Student: What surface does the binder cover here? The target is a transcriptional activator domain protein from Pseudonocardia dioxanivorans.
Target: MRSGCAEVTMASRPVPMTESDRNRPSLIRSKVTPPSLQESVVPRPRVAAVLRELIDDNPVVCVYATAGAGKTTAVLQALDDSPNSIAWLSVDETDAAPGRLLTYLQAALAQAGHDTSEAMSALRAGVPHPEVAGILADTIASLPVTVVLDNAERIASSPDALELVSRLGRYLDE
Starting binder: RDIARVVDLDKPPAVYELRDGELVLTDPGSGSTSKLKLVFIPDASDPNSKAVLRLVEQIEKDNQ

Modelled complex:
């Protein structure tokens, strides 16, 4: 049983989950998976180059454009050969709930390969949400990660959610 | 020191900084050494996108 079959199968495929991840409600995995570039999507290499330069040179970039697949595609193209990991969150209206937002921000970072267990332990322990966001911000401040909040306007109805997101940038250096 | 840029993709790409809630044309930054990057992609046709611009401005103010 243990000699070969299980180890090969287990080693090649599963996304690792921490023990705390197994103990919480099911996550919507598509919300934290960067979209794939479909063949039907028109490439925008000039725009992607501008975005890549801006993201390389600035800690915060807001891609402000009208609706359409163009801006998400342009960001994905800009990040294609970036050395940073990508922590992607496709925001929806349910993320206006602060605990849910923090859970998905943590999940996006975990999907990108980063250890967020301190922030998640604090959340589970009932630490106030702004303090949990502070722990998360401290955790990520020196990490080579690009955090993307797609459709970020979806939480605009919640000042509390907006405050939590603003705290992610609390320790941007230089 | 500016840490945030807003880019408008609906016209020839133009780069802005936020000043007191207004978008002001600027050059690309000289470069930050920050490894952490935050990218926001709001729908500009949604009036709520302006709350995202205020959020970006707040992040910049908090790092002054």
């Amino acid at each position: 049983m243990r000699s070969g079959c299980a180890e090969v199968t287990m080693a090649s495929r599963p996304v690792p989950m921490t023990e705390s991840d197994r103990n919480r409600p099911s996550l919507i995995r598509s919300k934290v998976t960067p979209p794939s570039l479909q063949e039907s999507v028109v490439p925008r290499p000039r725009v992607a180059a501008v975005l890549r330069e801006l993201i390389d040179d600035n800690p915060v970039v807001c891609v402000y454009a009208t609706a359409g697949a163009g801006k998400t595609t342009a960001v994905l193209q800009a990040l294609d050969d970036s050395p940073n990991s990508i922590a992607w969150l496709s925001v929806d209206e349910t993320d206006a709930a602060p605990g849910r937002l923090l859970t998905y921000l943590q999940a996006a970072l975990a999907q990108a390969g980063h250890d967020t267990s301190e922030a998640m332990s604090a959340l589970r322990a009932g630490v106030p949400h702004p303090e949990v966001a502070g722990i998360l911000a401290d955790t990520i401040a020196s990490l080579p990660v690009t955090v993307v909040l797609d459709n970020a306007e979806r939480i605009a109805s919640s000042p509390d959610a907006l405050e939590l997101v603003s705290r992610l940038g609390r320790y941007l250096d230089e | 020191r500016d840490i945030a840029r807003v880019v408008d993709l609906d016209k020839p790409p133009a780069v802005y900084e936020l000043r007191d809630g207004e978008l002001v044309l600027t050059d690309p930054g000289s470069g930050s050494t920050s490894k952490l990057k935050l990218v926001f992609i709001p729908d500009a046709s949604d009036p709520n996108s302006k709350a995202v611009l205020r959020l970006v401005e707040q992040i910049e103010k908090d790092n002054q």

Tutor: It covers two target strands, Val60 to Ala65 and Val145 to Asp150, and the helices and loops around them. This surface is mostly apolar, with charges at its rim such as Asp56, Glu153 and Asp173. The binder's strand 1 (around Ala4 to Val7) and strand 4 (Lys37 to Pro42) form backbone hydrogen bonds with it, and helix 1 covers more of the edge. All structures and outcomes here are computed, not measured.

Student: The first candidate has Val6→Ser and Lys35→Glu. Val6, in strand 1, packs against the target's Cys62 and Tyr64; Lys35, in a loop, lies on Ser142 and Pro144 and has a backbone hydrogen bond to Asn84. What happens?

Tutor: Predicted affinity holds about level, so the running best stays. Ser6 only grazes Cys62, while Glu35 keeps Pro144 and the Asn84 bond. That bond uses the binder's backbone, which may be why the side chain's charge matters little.

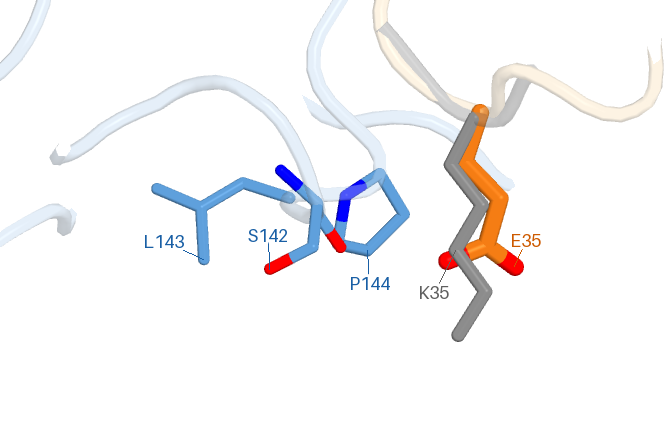
Lys35→Glu, with the old side chain in gray, the new one in orange and the target's Ser142, Leu143 and Pro144 in blue. In every panel, a dashed line is a polar contact in that particular model; the text goes by what most predictions agree on, which may be fewer bonds.

Student: Next come Leu38→Met, Ile41→Tyr, Asp43→Glu and Ala44→Tyr. In strand 4, Leu38 packs on Val60 and Val147, Ile41 on Lys71, Val75, Val148 and Asp150, and Asp43 on Ala67, near Glu153. Ala44, just after, touches Tyr64 and Ala65.

Tutor: A large predicted loss; the running best is kept. The model finds no placement it trusts, so there are no new contacts to read. Tyrosine may be too bulky and polar for Ile41's place, but four swaps share the blame.

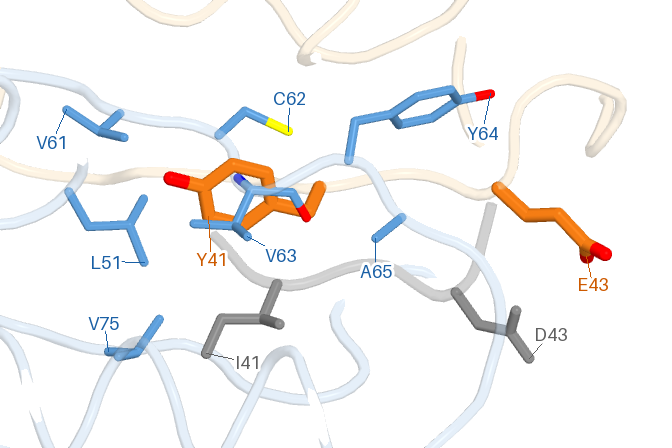
Ile41→Tyr and Asp43→Glu laid onto the earlier design's pose, near the target's Val63, Tyr64, Ala65 and Val75.

Student: What about Ser34→Ile with Ile41→Arg? Ser34 is a loop residue that only brushes Pro59, Leu172 and Asp173, and Ile41 has the neighbors just described.

Tutor: Predicted affinity drops sharply, and the running best stands. Again no reliable placement emerges. A likely reason is arginine's charge beside Val75 and Val148, though Ser34→Ile isn't tested alone.

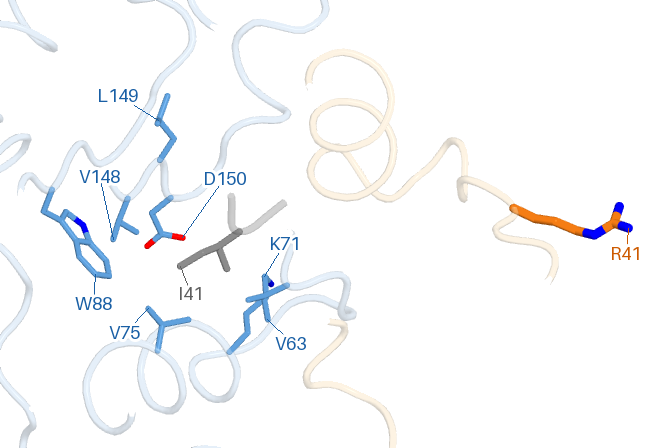
Ile41→Arg laid onto the earlier design's pose, with the target's Lys71, Val75, Trp88, Val148 and Asp150.

Student: Then Ala4→Leu, Leu38→Asp, Asp43→Glu and Ala44→Glu. Ala4 sits on Val60 in strand 1; the other three start with the contacts already given.

Tutor: This is another large predicted loss, and the swaps are dropped. The binder shifts: Leu4 still meets Val60, but positions 38, 43 and 44 lose steady contact, and Val6 leaves Cys62 and Tyr64. Asp38 probably puts a charge where an apolar side chain is needed, though the set can't be separated.

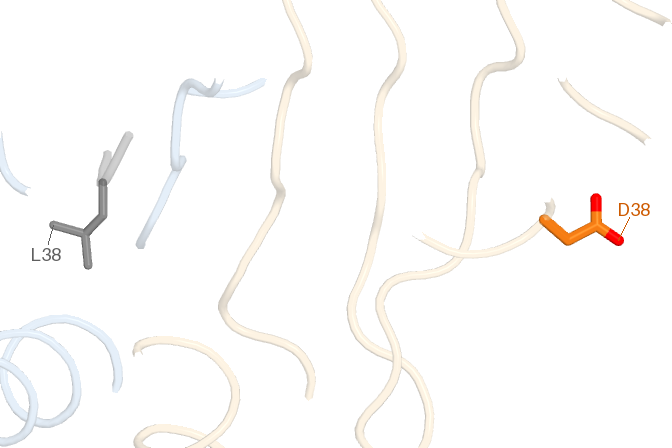
Leu38→Asp, with the old binder laid onto the new pose; no target residue is close enough to be drawn.

Student: And Arg5→Leu with Gly29→Arg? Arg5 packs on Asn58 and has backbone bonds to Val60 and Cys62. Gly29, in a loop, just grazes Asp57 and Asn58.

Tutor: The predicted loss is large, and the running best remains. No trustworthy placement results, so the contacts can't say which swap does the harm.

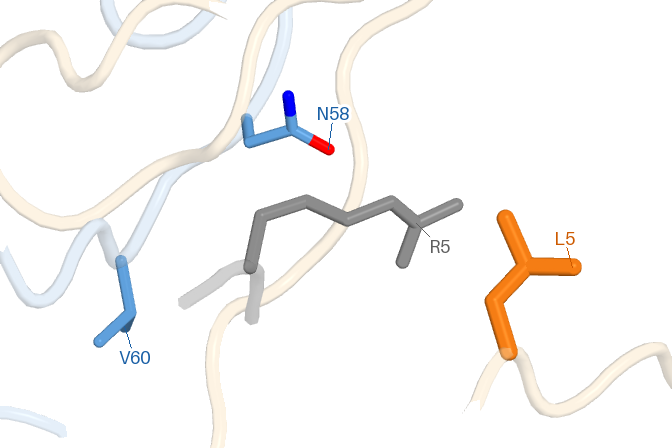
Arg5→Leu laid onto the earlier design's pose, beside the target's Asn58 and Val60.

Student: Now Leu9→Val and Asn63→Asp. Leu9, in a loop, reaches Val47, Val63 and Lys71; Asn63, on helix 1, hydrogen-bonds to the backbone of Gly169 and Leu172.

Tutor: Predicted affinity decreases, plainly though less drastically, and neither swap is kept. Both positions lose steady contact, and Val7 comes away from Leu54 and Val63. Valine is smaller than leucine and may reach too little, but Asn63→Asp could be as much to blame.

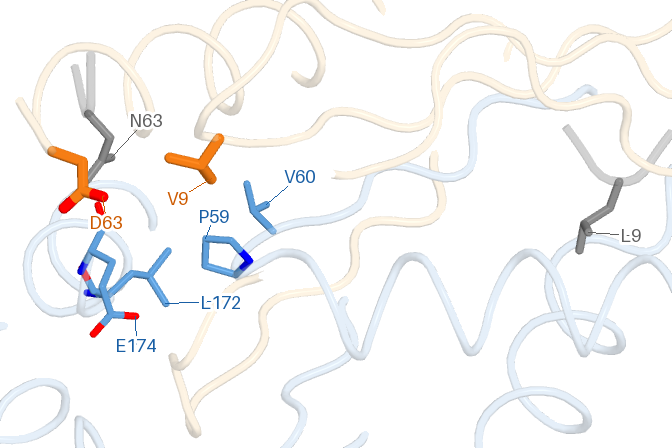
Leu9→Val and Asn63→Asp, with the old binder laid onto the new pose, near the target's Pro59, Val60, Leu172 and Glu174.

Student: Pro28→Arg and Val39→Phe follow. Pro28, in a loop, barely meets Leu54. Val39, in strand 4, packs on Ile55, Val75 and Val148, with backbone bonds to Val147 and Leu149.

Tutor: A predicted gain, so both swaps carry forward. Phe39 keeps those contacts and adds Val61, Val63 and Thr146, while Arg28 has no steady contact. The larger apolar ring plausibly helps, but the pair isn't separated.

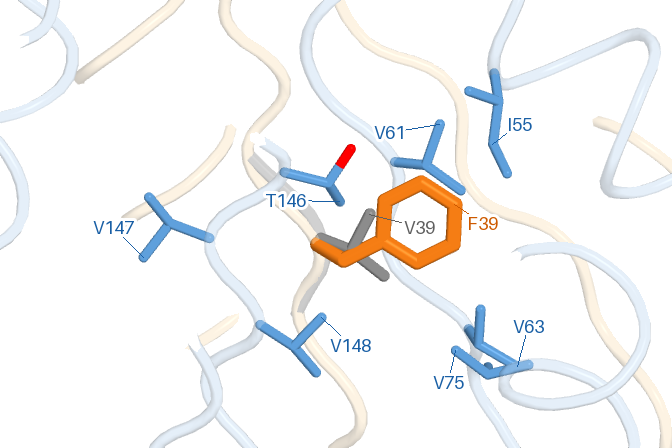
Val39→Phe among the target's Ile55, Val61, Val63, Val75, Thr146 and Val148.

Student: From there: Pro13→Asp, Phe39→Val, Asp46→Ser and Ser49→Ala. Pro13 lies on Val47 and Val50. Asp46, in a loop, sits near the like-charged Glu153. Ser49, on helix 1, hydrogen-bonds to Tyr64. Phe39 has the contacts just listed.

Tutor: Predicted affinity increases again, and all four are kept. Asp13 forms a salt bridge with the target's Arg46, Val39 returns to Ile55 and Val148, Ser46 only skims Glu153, and Ala49 still packs on Tyr64. Removing the negative charge near Glu153 may help, but no one swap can be credited. Arg28 stays in place.

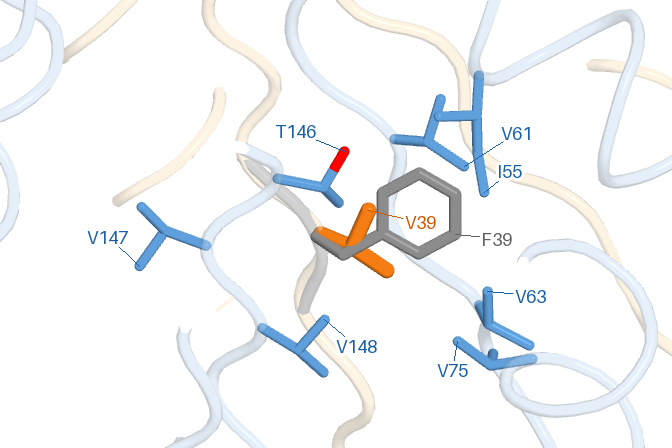
Phe39→Val among the target's Ile55, Val61, Val63, Val75, Thr146 and Val148.

Student: Try Arg1→Gln, Ser34→Gln, Phe40→Gln and Asp62→Gly. Arg1 has a salt bridge with Asp173, and Ser34 now bonds to Leu172's backbone. Phe40, in strand 4, packs on Val60, Cys62, Leu149 and Val165. Asp62, on helix 1, grazes Ser166.

Tutor: The running best survives, because this candidate shows a large predicted loss and no dependable placement. Polar glutamine is a poor match for Phe40's apolar neighbors, which probably contributes, among four swaps.

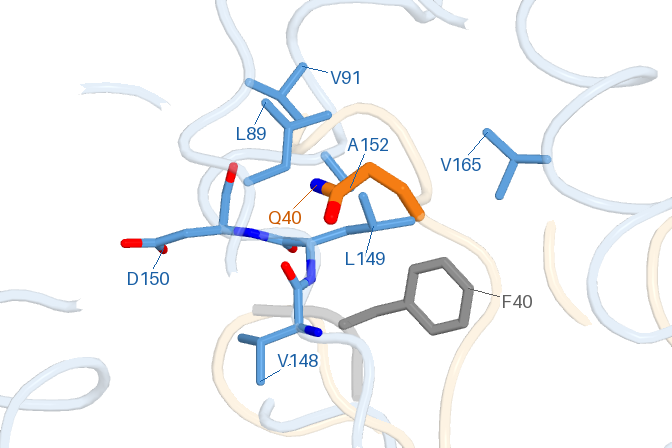
Phe40→Gln laid onto the earlier design's pose, with the target's Leu149, Ala152 and Val165.

Student: Arg5→Tyr and Lys35→Val? Arg5 still packs on Asn58, and Lys35 on Pro144 with its backbone bond to Asn84.

Tutor: Predicted affinity falls a long way, and the swaps are set aside. Yet Tyr5 keeps Arg5's contacts, and Val35 keeps the Asn84 bond while touching Ser142, Leu143 and Pro144. Only Ser34's bond to Leu172 goes missing, so the contacts don't explain the size of the drop.

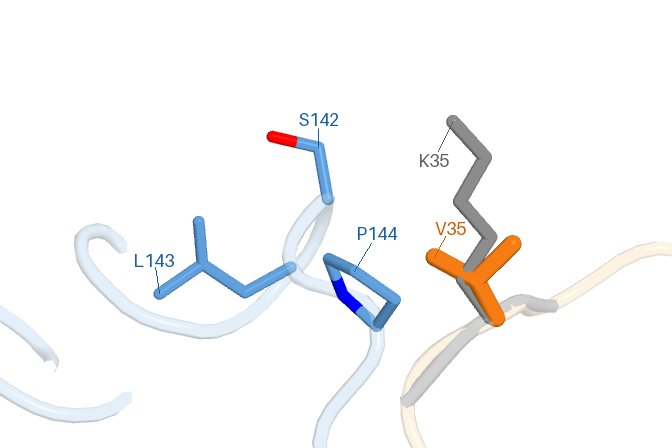
Lys35→Val beside the target's Ser142, Leu143 and Pro144.

Student: Val15→His and Ile59→Arg, then. Val15, a loop residue, packs on Leu54; Ile59, on helix 1, packs on Ser166 and Gly169.

Tutor: A large predicted loss, leaving the running best as it is. His15 still packs on Leu54, but Arg59 merely skims Gly169, Arg170 and Leu172. Swapping an apolar side chain for a charged one is the likelier problem.

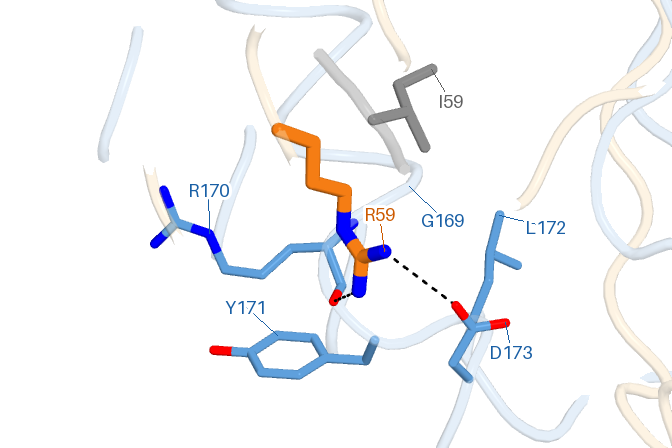
Ile59→Arg, with the old binder laid onto the new pose, near the target's Gly169, Arg170 and Leu172.

Student: Would the opposite charge do better? This candidate has Ile59→Asp and Ala51→Lys, where Ala51, also on helix 1, lightly touches Ala156.

Tutor: No: the predicted loss is large here too, and nothing is carried over. Lys51 still grazes Ala156, but Asp59 has no steady contact. With either charge failing at 59, the loss of the apolar side chain is a reasonable suspect, though each charge came with a partner swap.

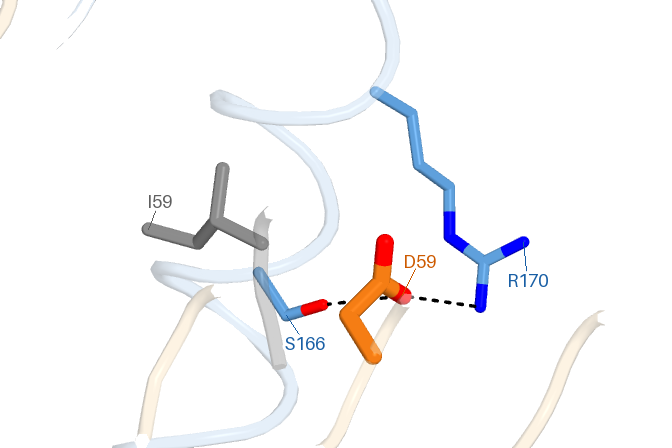
Ile59→Asp, with the old binder laid onto the new pose, near the target's Ser166 and Arg170.

Student: Leu55→Val and Val56→Asp are both on helix 1. Leu55 packs on Leu162, Val165 and Ser166, and Val56 on Val60.

Tutor: Predicted affinity decreases greatly, without a credible placement, and the running best holds. An acid facing Val60 is an unfavorable match, but the shorter Val55 may also cost something.

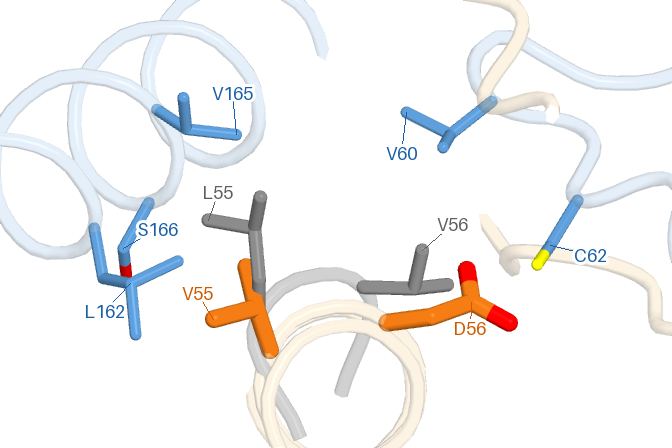
Leu55→Val and Val56→Asp near the target's Val60, Cys62, Leu162, Val165 and Ser166.

Student: Lys37→Leu and Leu38→Phe are next. Lys37's side chain hydrogen-bonds to the backbone of Ile55 and Asp56, and it packs on Thr146. Leu38 now touches Val147 and Leu172.

Tutor: Both are rejected after a large predicted loss. Phe38 actually gains neighbors, including Val60, Ile140 and Leu168, while Leu37 moves to Leu172. Leucine's side chain can't hydrogen-bond as lysine's does, which may outweigh the extra apolar contact.

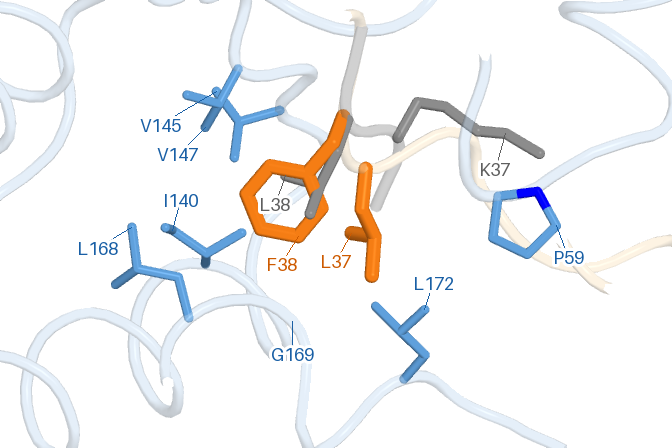
Leu38→Phe and Lys37→Leu near the target's Ile140, Val147, Leu168, Gly169 and Leu172.

Student: What do Thr33→Lys and Pro42→Val do? Thr33, in a loop, has no steady contact; Pro42, at the end of strand 4, packs on Cys62 and Tyr64.

Tutor: They bring a predicted gain and join the running best. Val42 forms backbone hydrogen bonds with Val63 and Ala65 and stays on Tyr64; Lys33 barely meets Asp173. Proline is poorly suited to strand hydrogen bonding, so Val42 is the likelier contributor, though not proven alone.

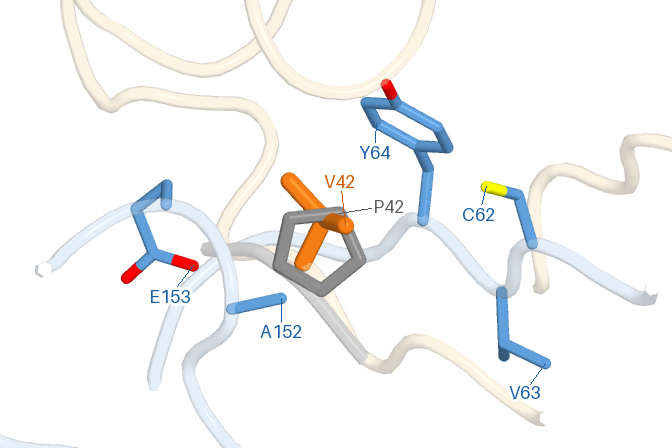
Pro42→Val near the target's Cys62, Val63, Tyr64, Ala152 and Glu153.

Student: Now Ala4→Phe, Gly29→Ser, Leu38→Met and Val42→Ser. Ala4 packs on Val60, Gly29 grazes Asn58, Leu38 lies on Val147 and Leu172, and Val42 has the contacts just described.

Tutor: Predicted affinity plunges, so the running best is unchanged. Phe4 and Ser29 have no steady contact, Met38 shifts toward Leu168, and Ser42 keeps its backbone bonds but leaves Tyr64. Phenylalanine may simply be too large for alanine's place, but the four swaps are entangled.

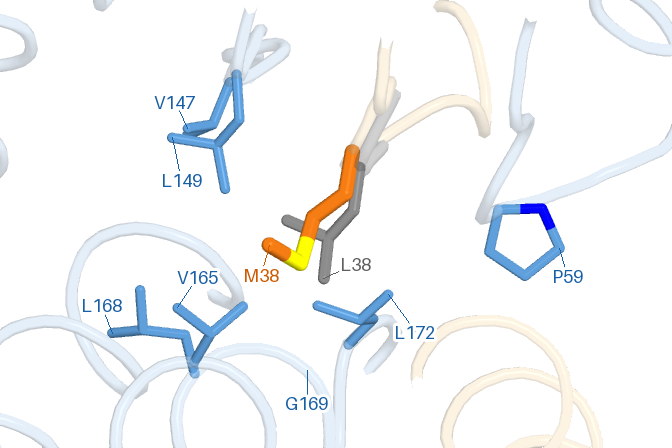
Leu38→Met near the target's Val147, Leu168, Gly169 and Leu172.

Student: And Asp13→Gly with Ser46→Glu? Asp13 no longer has a steady contact, and Ser46 packs on Glu153.

Tutor: There is a plain predicted loss, and neither is adopted. Gly13 touches nothing steadily; Glu46 remains on Glu153, where two negative charges probably repel. Asn48 also lets go of Glu153.

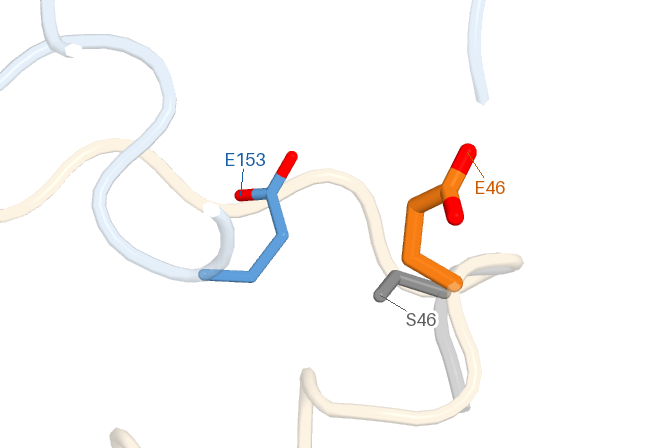
Ser46→Glu beside the target's Glu153.

Student: Which design is the overall best, then?

Tutor: The one that gained Thr33→Lys and Pro42→Val. It also carries Pro13→Asp, Pro28→Arg, Asp46→Ser and Ser49→Ala, and shows a large predicted gain over the start.
Final binder: RDIARVVDLDKPDAVYELRDGELVLTDRGSGSKSKLKLVFIVDASSPNAKAVLRLVEQIEKDNQ

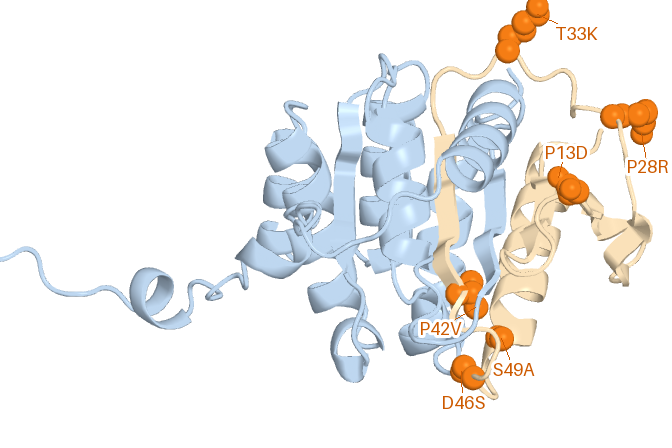
The whole final complex, with the target in pale blue, the binder in pale orange and the side chains that differ from the start as orange spheres.

Student: So what does this target want from a binder?

Tutor: The predictions favor an apolar strand 4 with its backbone bonds intact. They favor leucine at 38, phenylalanine at 40 and isoleucine at 41, facing the target's valines; position 39 accepts valine or phenylalanine. Lysine suits 37, where it reaches the backbone of Ile55 and Asp56, and valine looks better than proline at 42. In strand 1, small Ala4 and the original Arg5 are the safer choices. Leu9, Leu55, Val56 and Ile59 add apolar contact, and Asn63 hydrogen-bonds at the helix's end.

What to avoid is charge at 38, 41 or 59, and an acid at 46, close to Glu153. Position 35 tolerates glutamate, while valine there fails only alongside Arg5→Tyr. Most swaps came in groups, so these are leanings rather than rules, and more contacts don't always mean stronger predicted binding.